Side-chain substitutions in a minibinder against a hemerythrin-like protein

The target is a hemerythrin-like domain-containing protein from Lentisphaerota, and the sequence used here may be one domain of it. The site combines a helical surface, where hydrophobic and charged side chains mix, with a loop near the C-terminus. The binder has 72 residues and meets this site with three strands, two helices and adjoining loops.

Target sequence: MENEMKKPAVGHRKIKWHNDLDTGIELIDKQHKEFIRLVNCLLDDSIKDGDGHILKDAFLFLKYYVCEHFGAEEAFMVEYKYLHYAQHKTRHLYFRSELDRLSGLHLSGSISDREVALKLNYLTTNWFLNHIKTEDRTFCNFLLEKAGNDKKGLLGKLRILVKGFFKTVKRK

Starting binder: DAEDLLDVLRRAADRENASFFAFYDDDVNTIFVFVLFEDDDGNTSVRFFRLPANGSGARRAFERLLRRFRRR

Predicted complex (target, then binder):
Amino acid sequence: MENEMKKPAVGHRKIKWHNDLDTGIELIDKQHKEFIRLVNCLLDDSIKDGDGHILKDAFLFLKYYVCEHFGAEEAFMVEYKYLHYAQHKTRHLYFRSELDRLSGLHLSGSISDREVALKLNYLTTNWFLNHIKTEDRTFCNFLLEKAGNDKKGLLGKLRILVKGFFKTVKRK
Amino acid sequence: DAEDLLDVLRRAADRENASFFAFYDDDVNTIFVFVLFEDDDGNTSVRFFRLPANGSGARRAFERLLRRFRRR
Repeated sequence: MENEMKKPAVGHRKIKWHNDLDTGIELIDKQHKEFIRLVNCLLDDSIKDGDGHILKDAFLFLKYYVCEHFGAEEAFMVEYKYLHYAQHKTRHLYFRSELDRLSGLHLSGSISDREVALKLNYLTTNWFLNHIKTEDRTFCNFLLEKAGNDKKGLLGKLRILVKGFFKTVKRK
Repeated sequence: DAEDLLDVLRRAADRENASFFAFYDDDVNTIFVFVLFEDDDGNTSVRFFRLPANGSGARRAFERLLRRFRRR
């Protein structure tokens, strides 16, 4: 009667922004922050409840966010002739490939929805944060140097490319 | 149901703690919207909406939705 099972809390932490994630471009930093917040909410709920519907929503979000976010970055790399474009795109392809692999495991039922959610959480939080800290920061530094005195032109182009990303609703 | 979404976004705008990510999927003619809320304690929650579009007007409805909440 004294066999009370203590269940360790699995990853129930609010993810906080770290300064080493700052790219120096406010629009991109905002997109990364909202991505992290949304993914954490969706995957934390999926892990706690084991609800396959929430996990399906997480895959849907990641599929469309990744297409929009990576596509926008790659378009800028091509336009500005970024020297490390091929390497950066290869990293984007890796994430897409892993996302497809986990989606396949989910659809096949090969492992539980909870296991899929934990693997997806690991992919998104570990791979994506490292990608921001290294490759996105390097690319954003390149953009800031190219913009020089024409930051308005750069921001205008970024607003066009990020129109499908997160939008903030302001109090009136 | 776009009207429910507009109500949720209006209430969120009174708090300055909401943001959303929206996209249109041609294959199912549907607008998908994720709305993030942050309460006064800094906790984040999310609501998900599926807005089936009627006929060929779905892309236009999506663009009207974005214009209503764009501030700059």

Every structure and binding outcome described here is computed, not measured. Each candidate is made from the best design so far, called the reference, and compared with it. Substitutions always refer to the binder.

Candidate 1 combines F20Y and V46Y. In the binder's first strand, Phe20 pairs its backbone with target Lys167 and rests against that residue and Val169. In the third strand, Val46 touches target Leu38, Cys41 and Leu42. The variant's affinity is estimated to be higher than that of the starting design, so it becomes the reference. Tyr20 keeps the Lys167 contacts but leaves Val169, while Tyr46 has the same neighbours as the valine. The larger ring may cover that helical patch more fully, though neither substitution is tested alone.

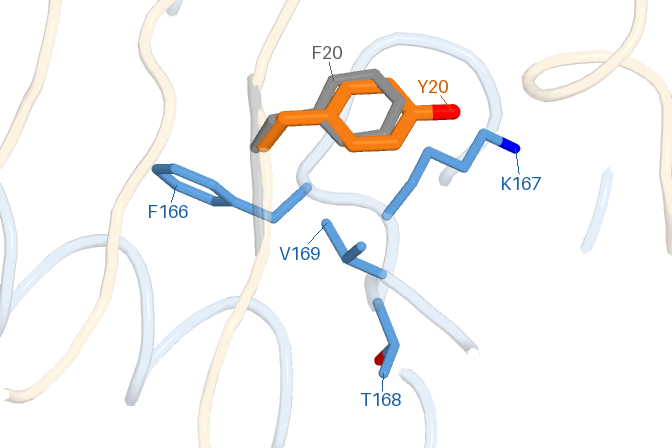
F20Y beside target Lys167 and Val169, with the old side chain in gray, the new one in orange and target residues in blue. These views use one predicted model apiece and draw its polar contacts as dashes; the text goes by what most predictions agree on, which may be fewer bonds.

Candidate 2 carries F21Y and T44D. Phe21, in the first strand, sits among target Phe61, Tyr65, Gly164, Phe165 and Phe166, and Thr44, in the third, touches target Cys41. With this pair, predicted binding gets better, and both are kept. Tyr21 retains the aromatic neighbours and adds hydrogen bonds to target Glu68 and the backbone of Tyr65. Asp44 forms a salt bridge with target Arg37. Each new polar group finds a partner, so either could account for the gain.

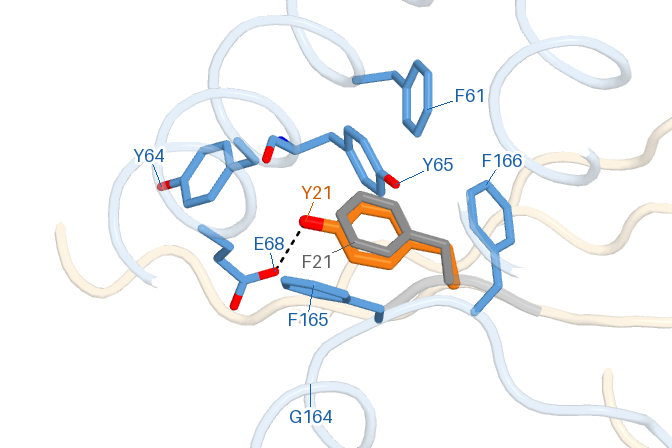
F21Y among target Phe61, Tyr65, Glu68, Phe165 and Phe166.

Candidate 3 places D44K and S45P in the third strand, where Asp44 pairs with target Arg37 and Ser45 only grazes target Cys41. The pair makes for a worse binder in the prediction and is dropped. Lys44 loses the salt bridge and scarcely reaches target Asp45, while Pro45 settles against Cys41. A positive charge near an arginine is probably unfavorable, and proline, lacking a backbone amide hydrogen, may also disturb the strand.

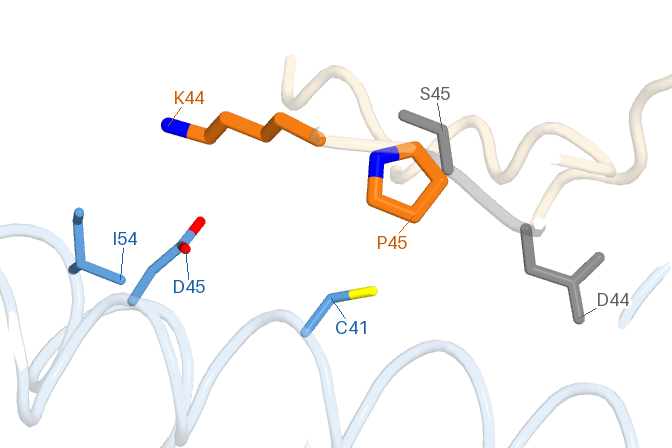
D44K and S45P near target Cys41, Asp45 and Ile54, with the old binder laid onto the new pose.

Candidate 4 makes Y21W and R68Y. Tyr21 occupies the target's aromatic pocket and bonds to its Glu68, while Arg68, in the second helix, brushes target Lys170. Modelled recognition of the target is poorer than in the reference, which stands. Trp21 keeps the aromatic contacts and reaches target Glu34 and Leu38, but loses the tyrosine's hydrogen bonds. Tyr68 finds no lasting partner. The binder shifts and its Ala18 no longer pairs with target Val169, suggesting that tryptophan may be too bulky here.

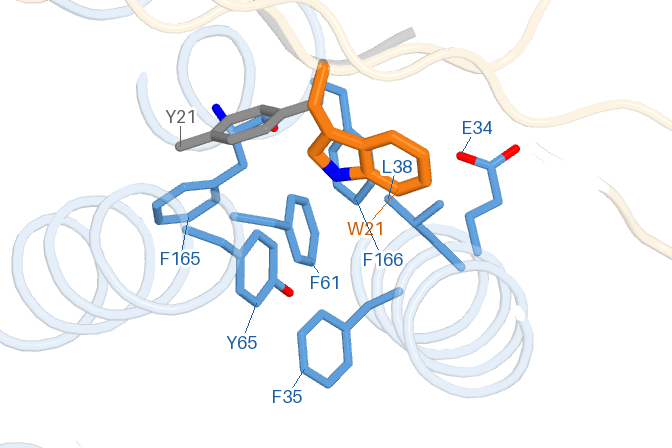
Y21W with target Glu34, Leu38, Phe61, Tyr65, Phe165 and Phe166.

Candidate 5 pairs D44M with Y46F. Asp44 holds the salt bridge to target Arg37, and Tyr46 covers target Leu38, Cys41 and Leu42. The change is computed to be strongly affinity-reducing and is discarded. The binder cannot be placed reliably, so there are no new contacts to read. Losing the carboxylate, the hydroxyl or both could be responsible.

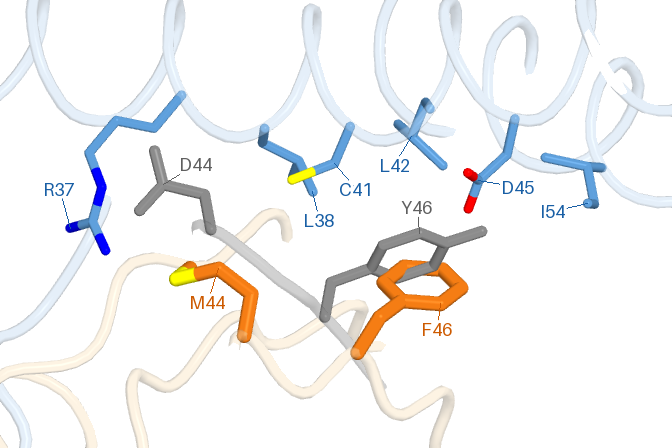
Y46F and D44M laid onto the reference pose, near target Arg37, Leu38, Cys41, Leu42 and Asp45.

Candidate 6 introduces Y20L and F69L. Tyr20 lies along target Lys167, and Phe69, in the second helix, touches target Val169 and pairs its backbone with Lys170. In the model this looks like a far worse binder, and the reference stays. The binder moves, Leu20 trades the backbone pairing for contact with target Phe166, and Leu69 has no stable contact. One or both rings probably help hold the target's loop in register.

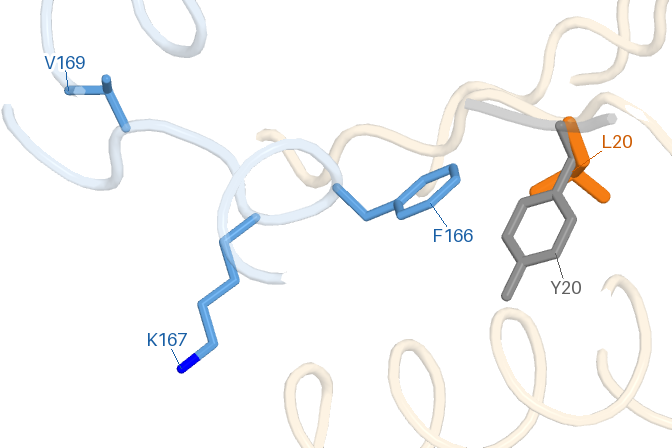
Y20L beside target Phe166, Lys167 and Val169.

Candidate 7 brings together N17D, A18G, F34Y and F48I. In a binder loop, Asn17 and Ala18 make backbone hydrogen bonds with target Arg37 and Val169, respectively. Phe34, in the second strand, lies on target Leu38, Leu42, Asp57 and Phe61, and Phe48, in the third, also meets Asp57. Affinity is estimated to be higher, and this becomes the reference. Tyr34 preserves the packing and adds a hydrogen bond to the Asp57 backbone. Gly18 keeps the Val169 pairing, Ile48 still touches Asp57, and Asp17 only skims Arg37. The added bond is a plausible cause, but it cannot be separated from the other changes.

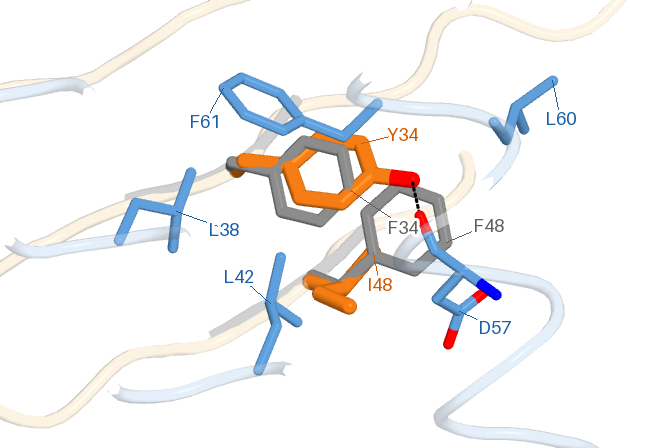
F34Y and F48I with target Leu38, Leu42, Asp57, Leu60 and Phe61.

Candidate 8 contains A12P, G18S, S19T and R70M. Binder Ala12, in the first helix, and Gly18 both engage target Val169. Ser19 bonds to target Glu34, and Arg70 leans on target Arg171. Here predicted binding gets worse, and nothing is kept. Ser18 and Thr19 preserve the hydrogen bonds, and Thr19 adds contact with target Lys167 and Thr168. However, Pro12 leaves Val169, Met70 has no steady partner, and binder Phe69 loses target Lys170 and Arg171. A helix strained by proline, or a looser hold on the target's tail, may explain the loss.

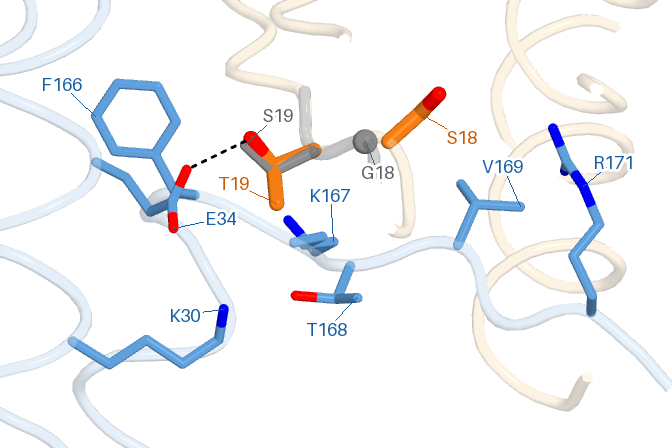
S19T and G18S near target Glu34, Lys167, Thr168 and Val169.

Candidate 9 makes A12R, L36Q, F69Y and R72V. Binder Ala12, Phe69 and Arg72 contact the target stretch from Val169 to Arg171, while Leu36, in the second strand, rests on target Glu34, Arg37 and Leu38. The set is expected to make for a much worse binder and is rejected. No dependable complex emerges, so contacts cannot identify the cause. A polar glutamine in place of a packed leucine is one suspect.

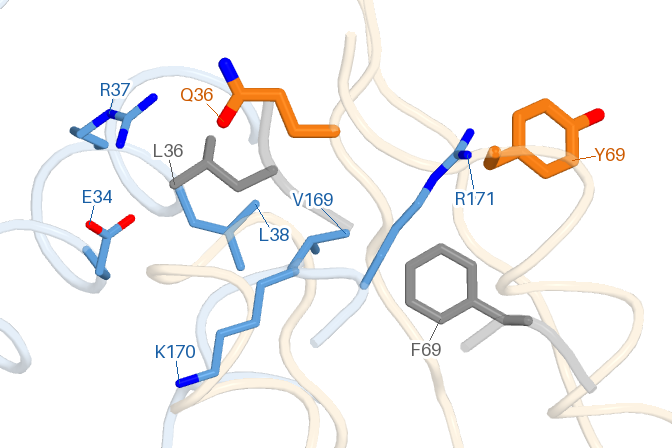
L36Q and F69Y laid onto the reference pose, with target Glu34, Arg37, Leu38 and Val169 to Arg171.

Candidate 10 combines G18R, D25Y, D26N and Y34L. Gly18 pairs with target Val169, Asp25 bonds to target Tyr64, and Asp26 grazes the same ring. Tyr34 packs on the target helices and bonds to their Asp57 backbone. Predicted recognition is far poorer than in the reference, which is retained. The binder's placement is uncertain, but the smaller Leu34 may leave a gap, and Tyr25 may be unable to reproduce the aspartate's bond.

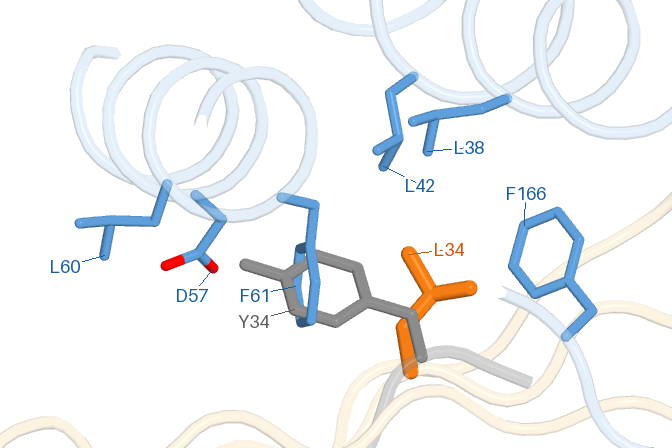
Y34L with target Leu38, Leu42, Asp57 and Phe61.

Candidate 11 puts N54Y in a loop and A58Q in the second helix. Neither original residue has a steady contact with the target. The change is computed to be roughly affinity-neutral, and the reference remains. The new side chains also stay clear of the target, which probably explains the result, despite some rearranged contacts elsewhere.

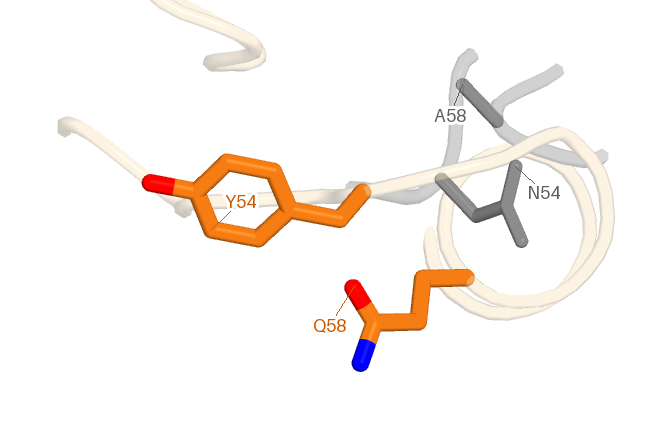
N54Y and A58Q, with no target residue close enough to be drawn.

Candidate 12 carries L36E and R50I. Leu36 touches target Glu34, Arg37 and Leu38, and Arg50, in the third strand, forms a salt bridge with target Asp57. The modelled variant looks like a far worse binder and is set aside. With no trustworthy pose, the reasoning rests on chemistry: Glu36 would bring a negative charge near Glu34 and the hydrophobic Leu38, and Ile50 cannot form the salt bridge.

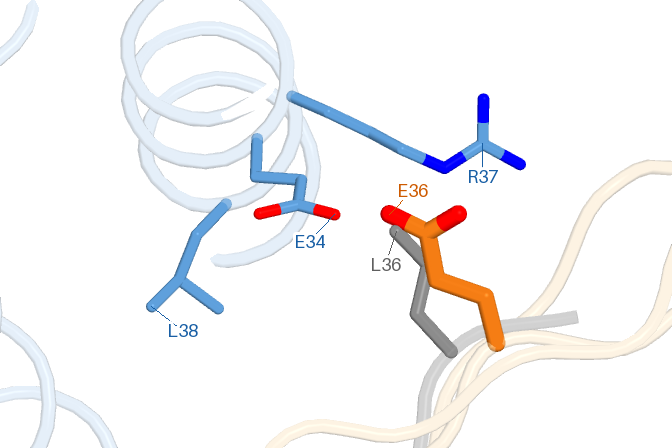
L36E beside target Glu34, Arg37 and Leu38.

Candidate 13 introduces F23R, Y34H, L36F and Y46G. Phe23, in the first strand, lies against target Leu60 and Tyr64. Binder Tyr34, Leu36 and Tyr46 all touch target Leu38, and in this reference Tyr46 also bonds to target Asp45. Affinity is estimated to be far lower, so the reference is unchanged. The prediction settles on no clear arrangement. Altering all three strands probably breaks up the hydrophobic face, but no single substitution can be blamed.

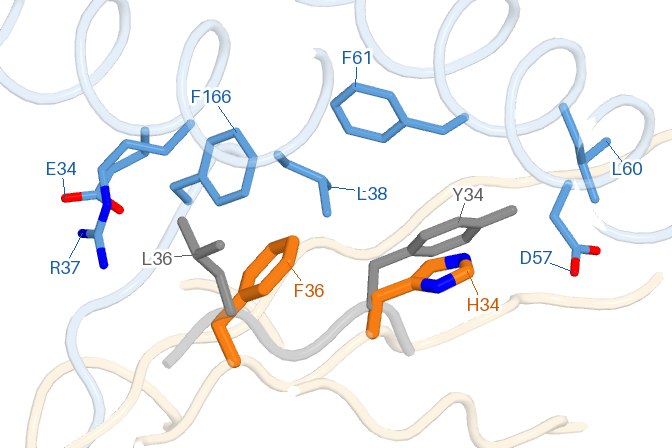
Y34H and L36F laid onto the reference pose, near target Glu34, Arg37, Leu38, Asp57 and Phe61.

Candidate 14 contains L9Q, F23I, F37R and Y46F. Leu9, in the first helix, touches target Val169, and Phe37 brushes target Arg37. Phe23 rests on target Leu60 and Tyr64, and Tyr46 bonds to target Asp45. Predicted binding gets much worse, and the set is dropped. In a shifted pose, Gln9 only skims the target loop, Ile23 meets target Phe61, Tyr64 and Val169, and binder Arg37 remains marginal. Phe46 lacks the Asp45 bond, and binder Gly18 and Tyr20 lose their backbone pairing. Both candidates containing Y46F fare badly, which hints that the hydroxyl matters, though neither isolates it.

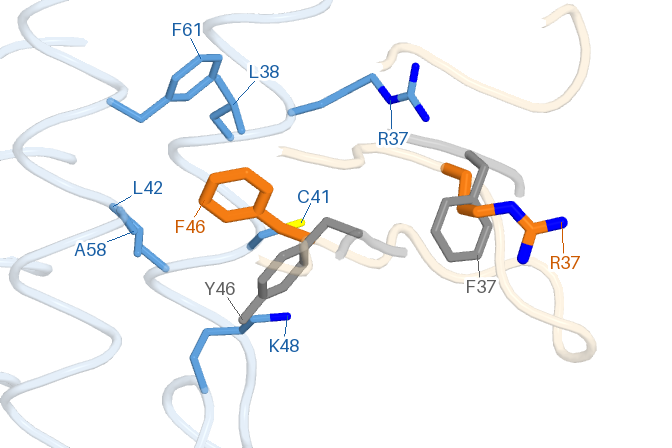
Y46F and F37R with target Arg37, Leu38, Cys41, Ala58 and Phe61.

Candidate 15 pairs Y21F with D26P. Tyr21 bonds to target Glu68 and the backbones of Tyr64 and Tyr65, while binder Asp26 lightly touches Tyr64. The pair is predicted to make for a worse binder and is not kept. Phe21 stays in the aromatic pocket without those hydrogen bonds, and Pro26 remains peripheral. Together with candidate 2, this points to a useful hydroxyl at position 21, although the proline could contribute.

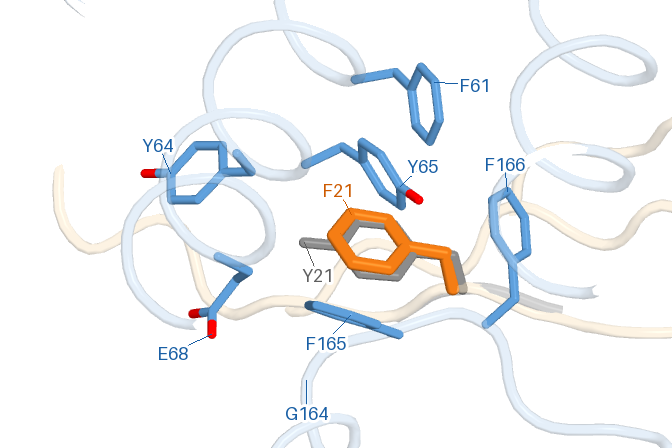
Y21F among target Phe61, Tyr64, Tyr65, Glu68, Phe165 and Phe166.

The best design overall is candidate 7, which is predicted to bind far better than the start. It carries N17D, A18G, F20Y, F21Y, F34Y, T44D, V46Y and F48I.

Final binder: DAEDLLDVLRRAADREDGSYYAFYDDDVNTIFVYVLFEDDDGNDSYRIFRLPANGSGARRAFERLLRRFRRR

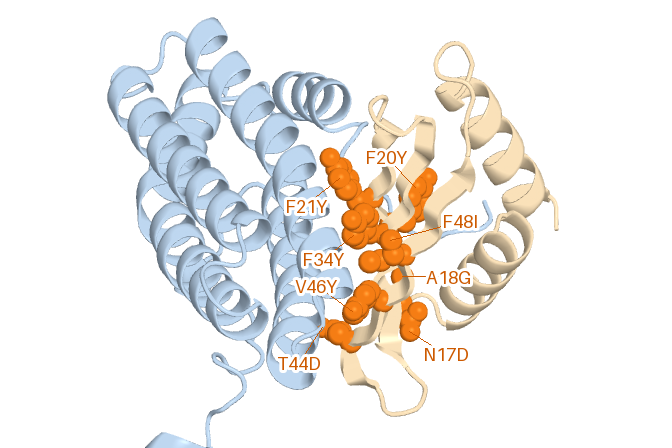
The whole final complex, with the target in pale blue, the binder in pale orange and side chains that differ from the start as orange spheres.

Against this target, the predictions favor a hydrophobic sheet face with tyrosines that both pack and form hydrogen bonds. Binder Tyr21 fills the aromatic pocket and reaches target Glu68, while binder Tyr34 and Tyr46 cover target Leu38 and Leu42 and bond to the Asp57 backbone and Asp45, respectively. The favored design keeps hydrophobic Phe23 and Leu36, bordered by complementary polar groups: Asp44 for target Arg37, Arg50 for target Asp57 and Asp25 for target Tyr64. It holds the target's loop by backbone pairing at binder positions 18 and 20, supported by aromatic rings at 20 and 69.

The predictions disfavor candidates with tryptophan or phenylalanine at binder position 21, smaller side chains at 20, 23, 34, 46 or 69, polar residues at 36, lost salt bridges at 44 or 50, or proline within a contacting helix or strand. Positions 54 and 58 appear tolerant. Because every candidate changes several residues, each of these preferences remains an inference.